Fitting a nanobody to Rpo4

How does a protein grip a surface where oily side chains lie among charged ones? It has to cover the oily patches without stranding a charge or crowding its partner. That is the problem posed by this site on Rpo4, a subunit of DNA-directed RNA polymerase from Candidatus Pacearchaeota. Every structure and effect described here comes from computer prediction, not from measurement.

The target sequence: MIKSKEPITLAEVRDICKDKEENEKAKQILSYAKQFSKLKTEDALKLKKELQELGIAKLRALHIVKIIDVMPEDADDVRKIFVDDISLNQDEISKILETVKKYNE

The starting nanobody: QVQLVESGGGLVQAGGSLRLSCAASGSIGSDYIMGWYRQAPGKERELVAAIFIDGDDTYYADSVKGRFTISRDNAKNTVYLQMNSLKPEDTAVYYCAALDLEKMMVYWGQGTQVTVSS

Modelled complex:
């Protein structure tokens, strides 16, 4: 019986699938994850924890992983992630961007 | 719906061994990567090991390489985690996991406690 489900970051997927030269499915998935992942897995997981600790009730697990995979640079980037989903206020957007900026070096 | 049934947890002395089992069934079965996560008290849940169902490819976290071995039994759609040279740091709840990398989702079972005493 499944207890829970959670999204997985592209950085984690990349690490699971790398160096699987004889596995065609892993190579297909790796191509996508390698192209679009932005962070080392260690940093992606640290950022995940920090975003969770912001305590923004509107942010669900899917939103947090999307922020990590996209690494938004400004308020418009953040709003695009949540278009047709949730509406964040300026304070919430600023907290997200400040947190992401720590890893955007 | 995927169903995951874990077994094999328990109490063991440091340096000892345990073998965890996970039977998978339902819509996730043979098309997914199967694996094990663990969560120690006060720590984040971490991926420990994974195995691709359609091959022999495996993944191990650095902390368990050389001590843990993941394997599968195709006839039973069951995945095993052989844990050798156990350390107190391996104490955690171990969750069988099905990794759907096309949907980018991980599904966990209810977990089984592993306690390694010094």
């Amino acid at each position: 019986m499944i207890k829970s489900k959670e999204p997985i970051t592209l950085a984690e997927v990349r690490d699971i699938c790398k160096d699987k030269e004889e596995n065609e499915k892993a190579k297909q998935i790796l191509s996508y994850a390698k192209q679009f992942s932005k962070l080392k897995t260690e940093d992606a997981l640290k950022l995940k924890k920090e975003l969770q600790e912001l305590g923004i009730a509107k942010l669900r697990a899917l939103h947090i992983v999307k922020i990590i995979d996209v690494m938004p640079e400004d308020a418009d980037d953040v709003r695009k992630i949540f278009v047709d989903d949730i509406s964040l206020n300026q304070d919430e957007i600023s907290k997200i961007l400040e947190t992401v900026k720590k890893y955007n070096e | 719906q995927v169903q995951l049934v874990e077994s094999g947890g328990g109490l063991v002395q440091a340096g000892g061994s345990l073998r965890l089992s996970c039977a998978a069934s339902g819509s996730i079965g043979s098309d997914y990567i199967m694996g094990w996560y663990r969560q120690a008290p006060g720590k984040e849940r971490e991926l420990v090991a994974a195995i691709f169902i359609d091959g022999d490819d495996t993944y191990y976290a650095d902390s368990v390489k050389g001590r843990f071995t993941i394997s599968r039994d195709n006839a039973k759609n069951t995945v095993y985690l052989q844990m050798n040279s156990l350390k107190p740091e391996d104490t955690a709840v171990y969750y069988c996991a099905a990794l759907d990398l096309e949907k980018m989702m991980v599904y966990w079972g209810q977990g089984t406690q592993v306690t390694v005493s010094s």

Numbering runs sequentially along each chain, with no antibody scheme. The binder's CDR3 loop lies along the target's strand at Lys5 to Pro7, while CDR2 meets two helices and the loop between them. Each mutant is built on, and compared with, the best design so far, called the incumbent.

The binder's Leu101, in CDR3, touches the target's Ile29. Does L101T hurt binding?

Result: No, it is predicted to help, and the mutant becomes the incumbent. Threonine still reaches Ile29, and the binder's Ile33 and Leu99 now meet the target's Ile16 and Ile8, respectively. The smaller side chain may let its neighbours settle closer.

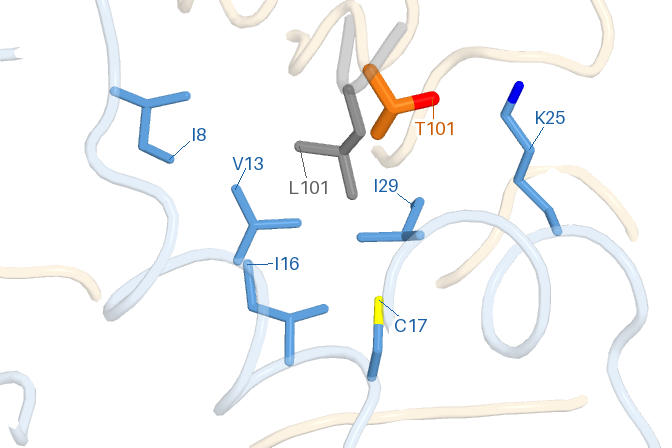
L101T (old side chain gray, new orange), with target residues in blue, including Ile8, Ile16 and Ile29. Dashes in these pictures mark polar contacts in a single prediction; the text follows the consensus of the predictions, so the two can differ.

In CDR1, the binder's Ile33 now rests against the target's Ile16. What is the impact of I33W?

Result: Predicted binding falls sharply, and no reliable bound arrangement emerges. Tryptophan's double ring is probably too large for this space.

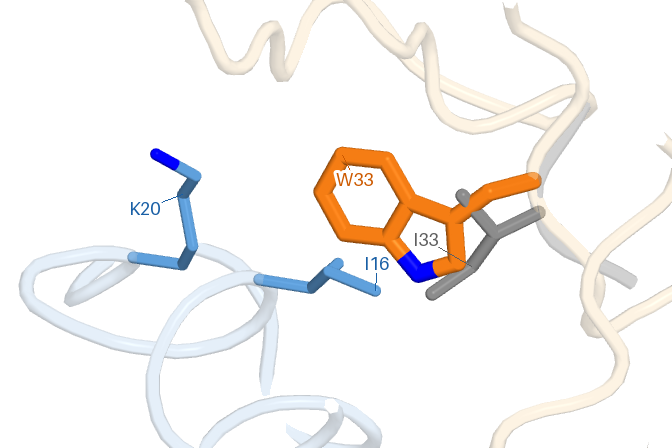
I33W, with target Ile16 and Lys20.

The binder's Val106, in CDR3, forms a backbone hydrogen bond with the target's Glu6 and leans on its Ile8. Is the V106N mutant a better binder than the incumbent?

Result: No, it is predicted to be much poorer, and its placement is uncertain. Asparagine's short, polar side chain is likely a poor cover for Ile8.

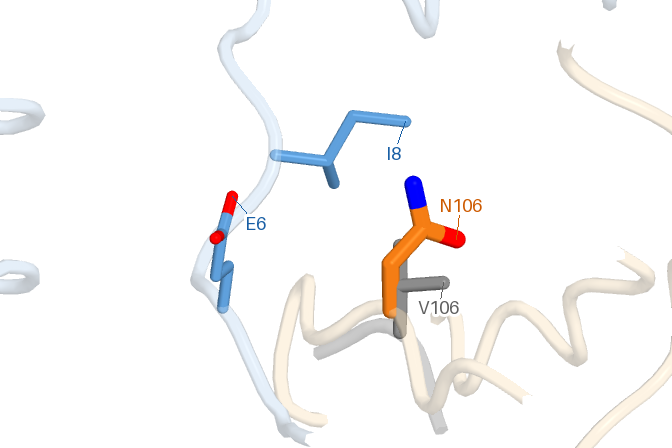
V106N, with target Glu6 and Ile8.

Back at the binder's Ile33, beside the target's Ile16, does I33F hurt binding?

Result: Yes, severely in the prediction, again without a trustworthy complex. Both aromatic replacements fare badly, suggesting a lack of room for rings.

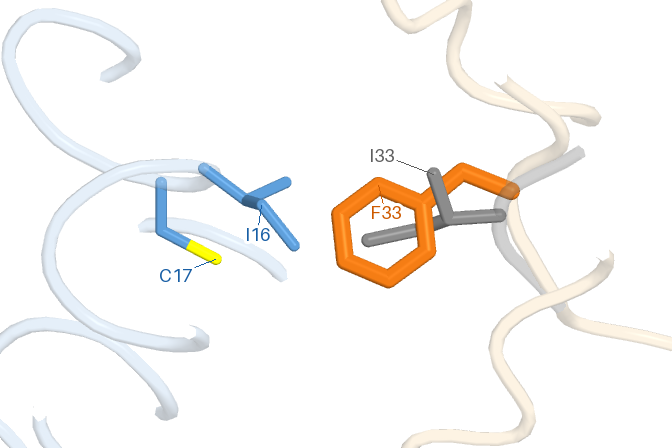
I33F, with target Ile16 and Cys17.

The backbone of the binder's Thr58, in CDR2, hydrogen-bonds to the target's Lys20. How does T58W affect binding strength?

Result: Computed strength drops steeply. The hydrogen bond survives, so the contacts do not explain the loss.

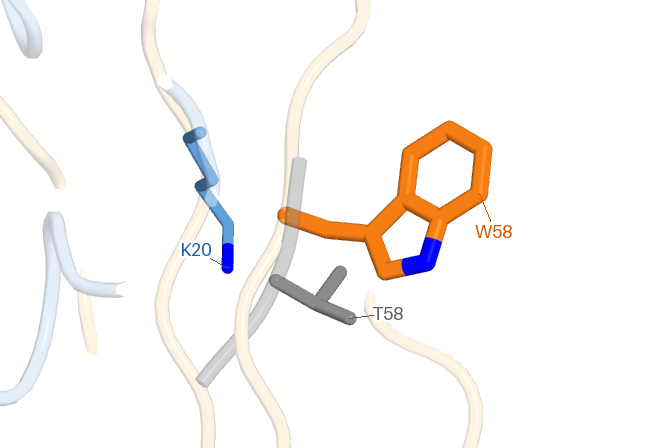
T58W, with target Lys20.

The binder's Phe52, also in CDR2, nestles among the target's Ile16, Cys17, Lys20, Asn23 and Ala26. Does F52L make a better binder?

Result: No, a far poorer one is predicted. Leucine keeps only Asn23 and Ala26. Although hydrophobic, it apparently cannot span the surface that the flat ring covers.

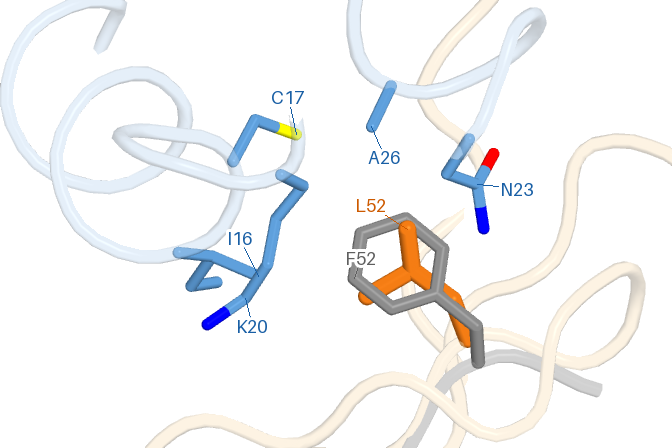
F52L, with target Ile16, Cys17, Lys20, Asn23 and Ala26.

The next mutant pairs F52S, at that same ring, with L99V, at the CDR3 leucine touching the target's Ile8. Does the pair hurt binding?

Result: Yes, the predicted loss is large, with no dependable pose. Both mutations remove hydrophobic surface, but their shares of the damage cannot be separated.

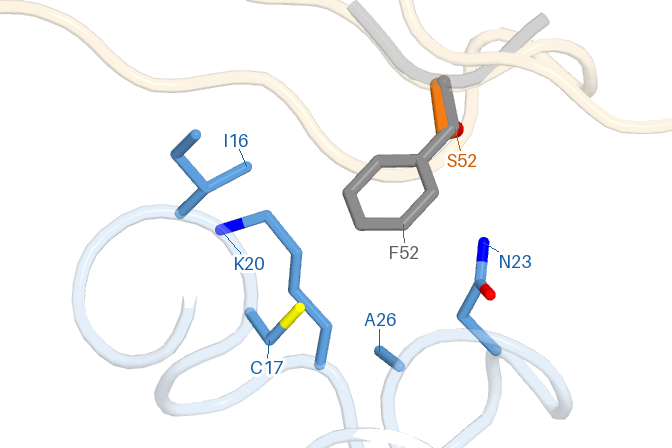
F52S, with the mutant laid onto the earlier design's pose near target Ile16, Cys17 and Ala26.

What is the impact of L99A alone, at the binder's leucine next to the target's Ile8?

Result: Modelled binding decreases greatly, and the binder has no convincing placement. Alanine is probably too short to reach Ile8 or to brace CDR3.

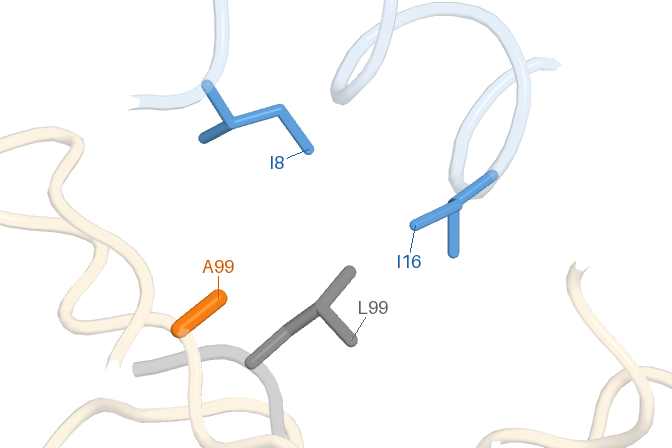
L99A, with target Ile8 and Ile16.

The binder's Val106 still holds the target's Glu6 by its backbone and Ile8 by its side chain. Is V106R better than the incumbent?

Result: Yes, it is the better binder in the prediction and takes over. Arginine keeps both contacts and adds salt bridges to the target's Glu6 and Glu12, despite approaching the positive Lys48. Elsewhere, hydrogen bonds appear from the binder's Trp108 to Glu6 and from its Asp54 backbone to Asn23. Arginine probably suits this spot because its hydrocarbon stem covers Ile8 while its charged tip reaches the acids.

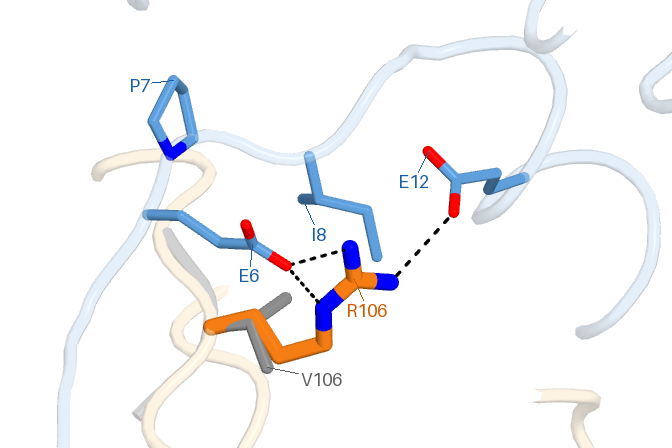
V106R, with target Glu6, Pro7, Ile8 and Glu12.

The binder's Phe52 remains among the target's Ile16, Cys17, Lys20, Asn23 and Ala26. Does F52D hurt binding?

Result: Yes, predicted binding falls a long way, and no credible complex forms. The nearby lysine seems no compensation for losing the ring and placing a charge against nonpolar residues.

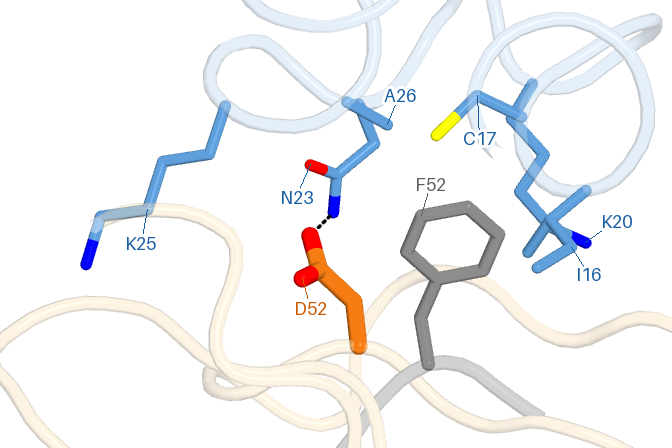
F52D, with target residues including Ile16, Cys17, Lys20 and Ala26.

The binder's Met104, in CDR3, shares a backbone hydrogen bond with the target's Ile8 and touches Ile8, Leu10 and Val13. What does M104P do to binding strength?

Result: It causes a large predicted decrease. Only the side-chain contact with Ile8 remains, and the binder's Tyr59 also leaves the target's Ile16. Proline has neither a backbone NH to donate nor methionine's reach, and both shortcomings probably matter.

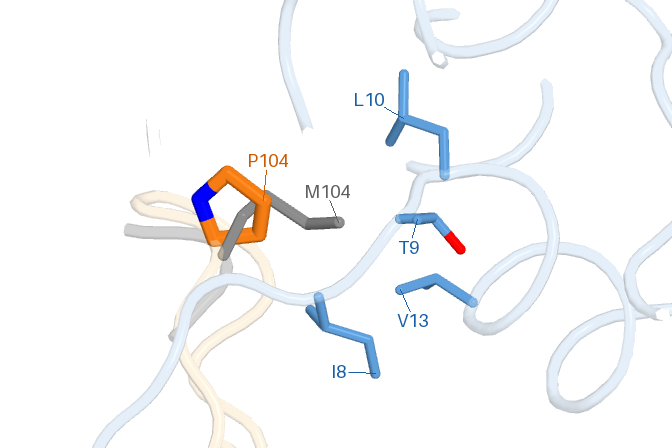
M104P, with target Ile8, Thr9, Leu10 and Val13.

The binder's Asp54, in CDR2, hydrogen-bonds through its backbone to the target's Asn23, while Asp100, in CDR3, has no lasting target contact. Do D54S and D100N together give a better binder?

Result: Yes, the mutant is predicted to bind better and becomes the incumbent. Ser54 keeps the bond and Asn100 makes no stable contact, so the contacts leave the gain unexplained. Shedding two negative charges may help, but neither mutation can be credited alone.

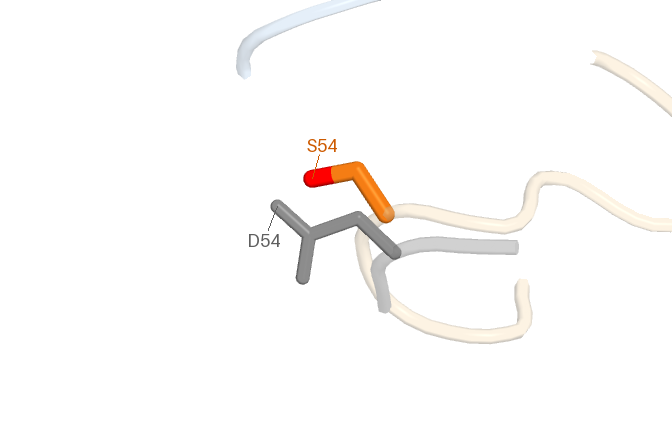
D54S, with no target residue close enough to be drawn.

The binder's Asp57, in CDR2, now touches and hydrogen-bonds to the target's Asn23, close to the like-charged Glu22. Does D57S hurt binding?

Result: No, predicted binding is essentially unchanged, and the incumbent stays. Serine preserves both interactions with Asn23, and removing the apparent repulsion brings no clear benefit.

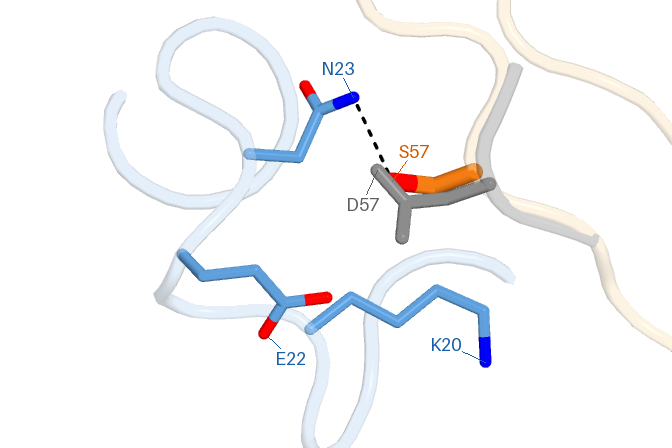
D57S, with target Lys20, Glu22 and Asn23.

At the same Asp57, beside the target's Glu22 and Asn23, what is the impact of D57H?

Result: Computed binding strength decreases sharply. Yet histidine keeps the hydrogen bond and touches Lys20, Glu22 and Asn23, while the binder's Asp31 rests against the target's Lys25. The ring may crowd this loop, though the contacts alone do not account for the loss.

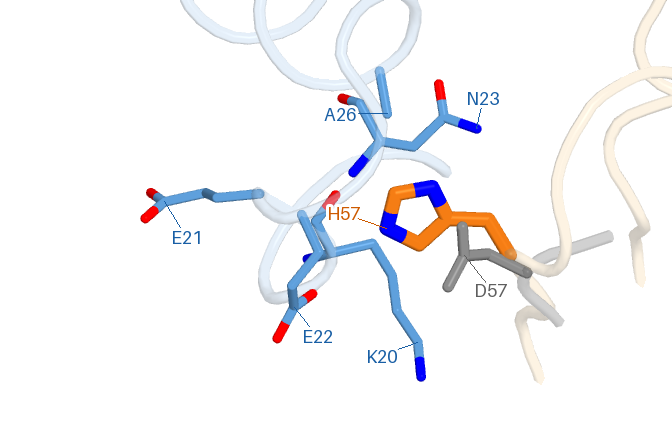
D57H, with target residues including Lys20, Glu22 and Asn23.

F52Y adds a hydroxyl to the binder's ring that meets the target's Ile16, Cys17, Lys20, Asn23 and Ala26. Is this mutant better than the incumbent?

Result: No, it is expected to bind far more weakly. Tyrosine hydrogen-bonds to the Ile16 backbone but loses the close fit against Ile16 and Asn23, while the binder's Arg45 and Trp108 pick up the target's Ile2. Accommodating the hydroxyl may shift the ring at a cost that the new bond cannot repay.

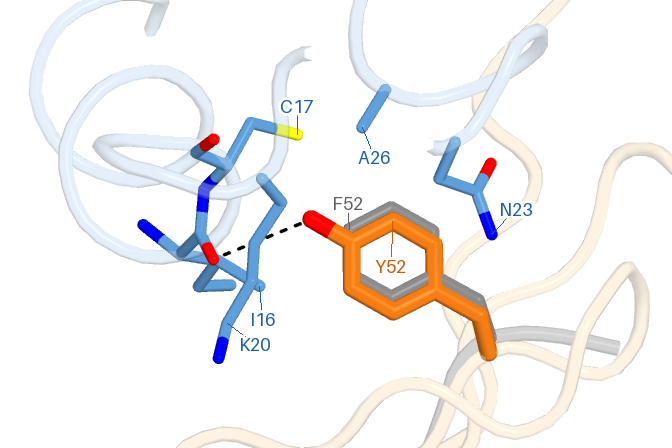
F52Y, with target Ile16, Cys17, Lys20, Asn23 and Ala26.

The binder's Thr58 still offers its backbone to the target's Lys20. Does T58W hurt binding in the present incumbent?

Result: Yes, predicted binding is plainly weaker. Again the bond persists, so the cause may lie in how tryptophan fits within the nanobody itself.

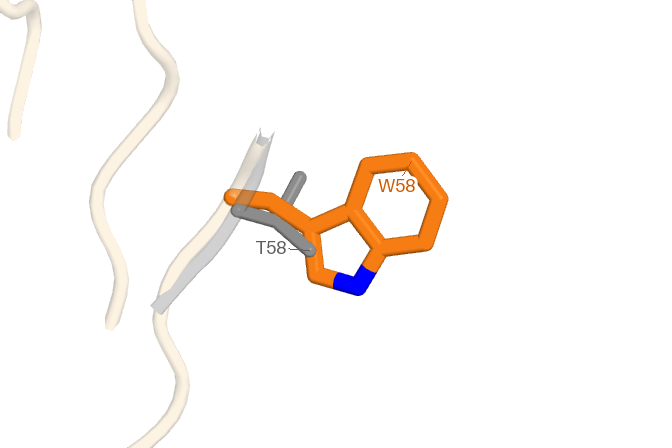
T58W, with no target residue near enough to be drawn.

The binder's Asp31, in CDR1, forms a salt bridge with the target's Lys25, and Asp57 bonds to its Asn23. What is the combined impact of D31E and D57T?

Result: Predicted strength is about the same, so neither is kept. Glu31 only grazes Lys25, while Thr57 keeps Asn23 and joins the binder's Tyr59 against Lys20. The binder's Ile33 loses Ile16, and Phe52 loses Lys20. These shifts may be minor or may cancel.

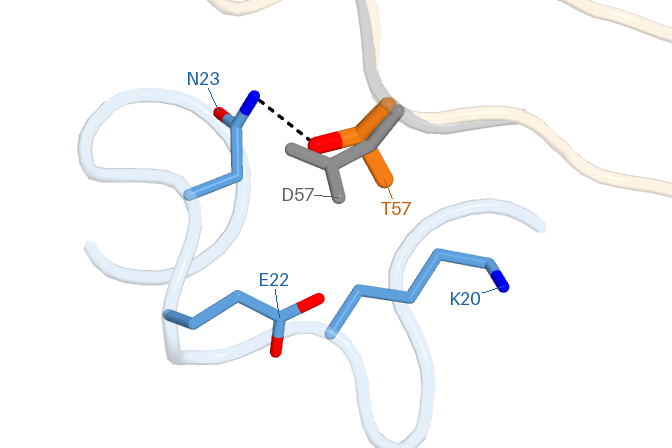
D57T, with target Lys20, Glu22 and Asn23.

The binder's Arg106 pairs with the target's Glu6 backbone, covers Ile8 and forms salt bridges with Glu6 and Glu12. Is R106N a better binder?

Result: No, it is predicted to be much poorer. Asparagine retains only the backbone bond. The binder's Trp108 loses its hydrogen bond to Glu6 and Phe52 loses Lys20, although Arg45 gains a salt bridge to Glu6 and Tyr59 touches Asp15. Since uncharged valine is tolerated here, uncovering Ile8 probably matters alongside the lost charge.

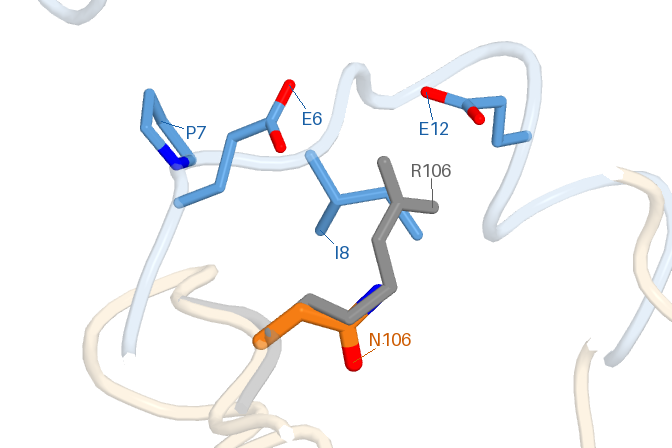
R106N, with target Glu6, Pro7, Ile8 and Glu12.

The best design overall carries L101T, V106R, D54S and D100N. It is predicted to bind far better than the start, with a confidently modelled interface.

Its sequence: QVQLVESGGGLVQAGGSLRLSCAASGSIGSDYIMGWYRQAPGKERELVAAIFISGDDTYYADSVKGRFTISRDNAKNTVYLQMNSLKPEDTAVYYCAALNTEKMMRYWGQGTQVTVSS

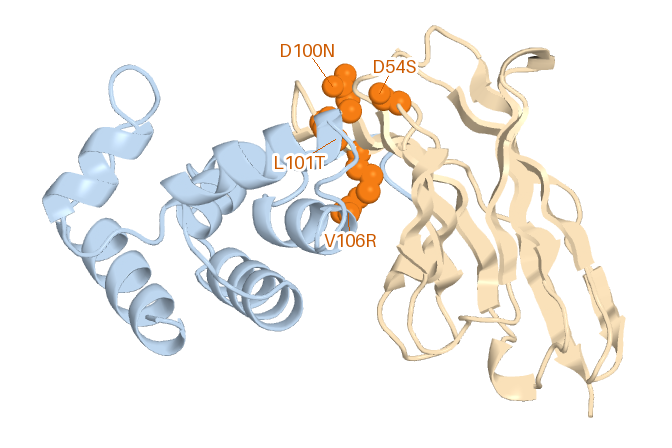
The final complex, with the target pale blue, the binder pale orange and side chains that differ from the start as orange spheres.

So what does this target want? The predictions favor a CDR3 that pairs its backbone with the target's Glu6 and Ile8, through binder positions 106 and 104, and surrounds Ile8 with hydrocarbon from Leu99, Met104 and Arg106. Arginine is the best tested choice at 106, where it also reaches Glu6 and Glu12, and threonine is preferred to leucine at 101.

Around the target's Ile16, the predictions favor phenylalanine at binder position 52, isoleucine at 33 and threonine at 58. Position 57 tolerates small polar side chains that bond to Asn23, and Ser54 and Asn100 are favored as a pair. They argue against rings at 33, 57 and 58, every tested replacement of Phe52, alanine at 99, proline at 104 and asparagine at 106.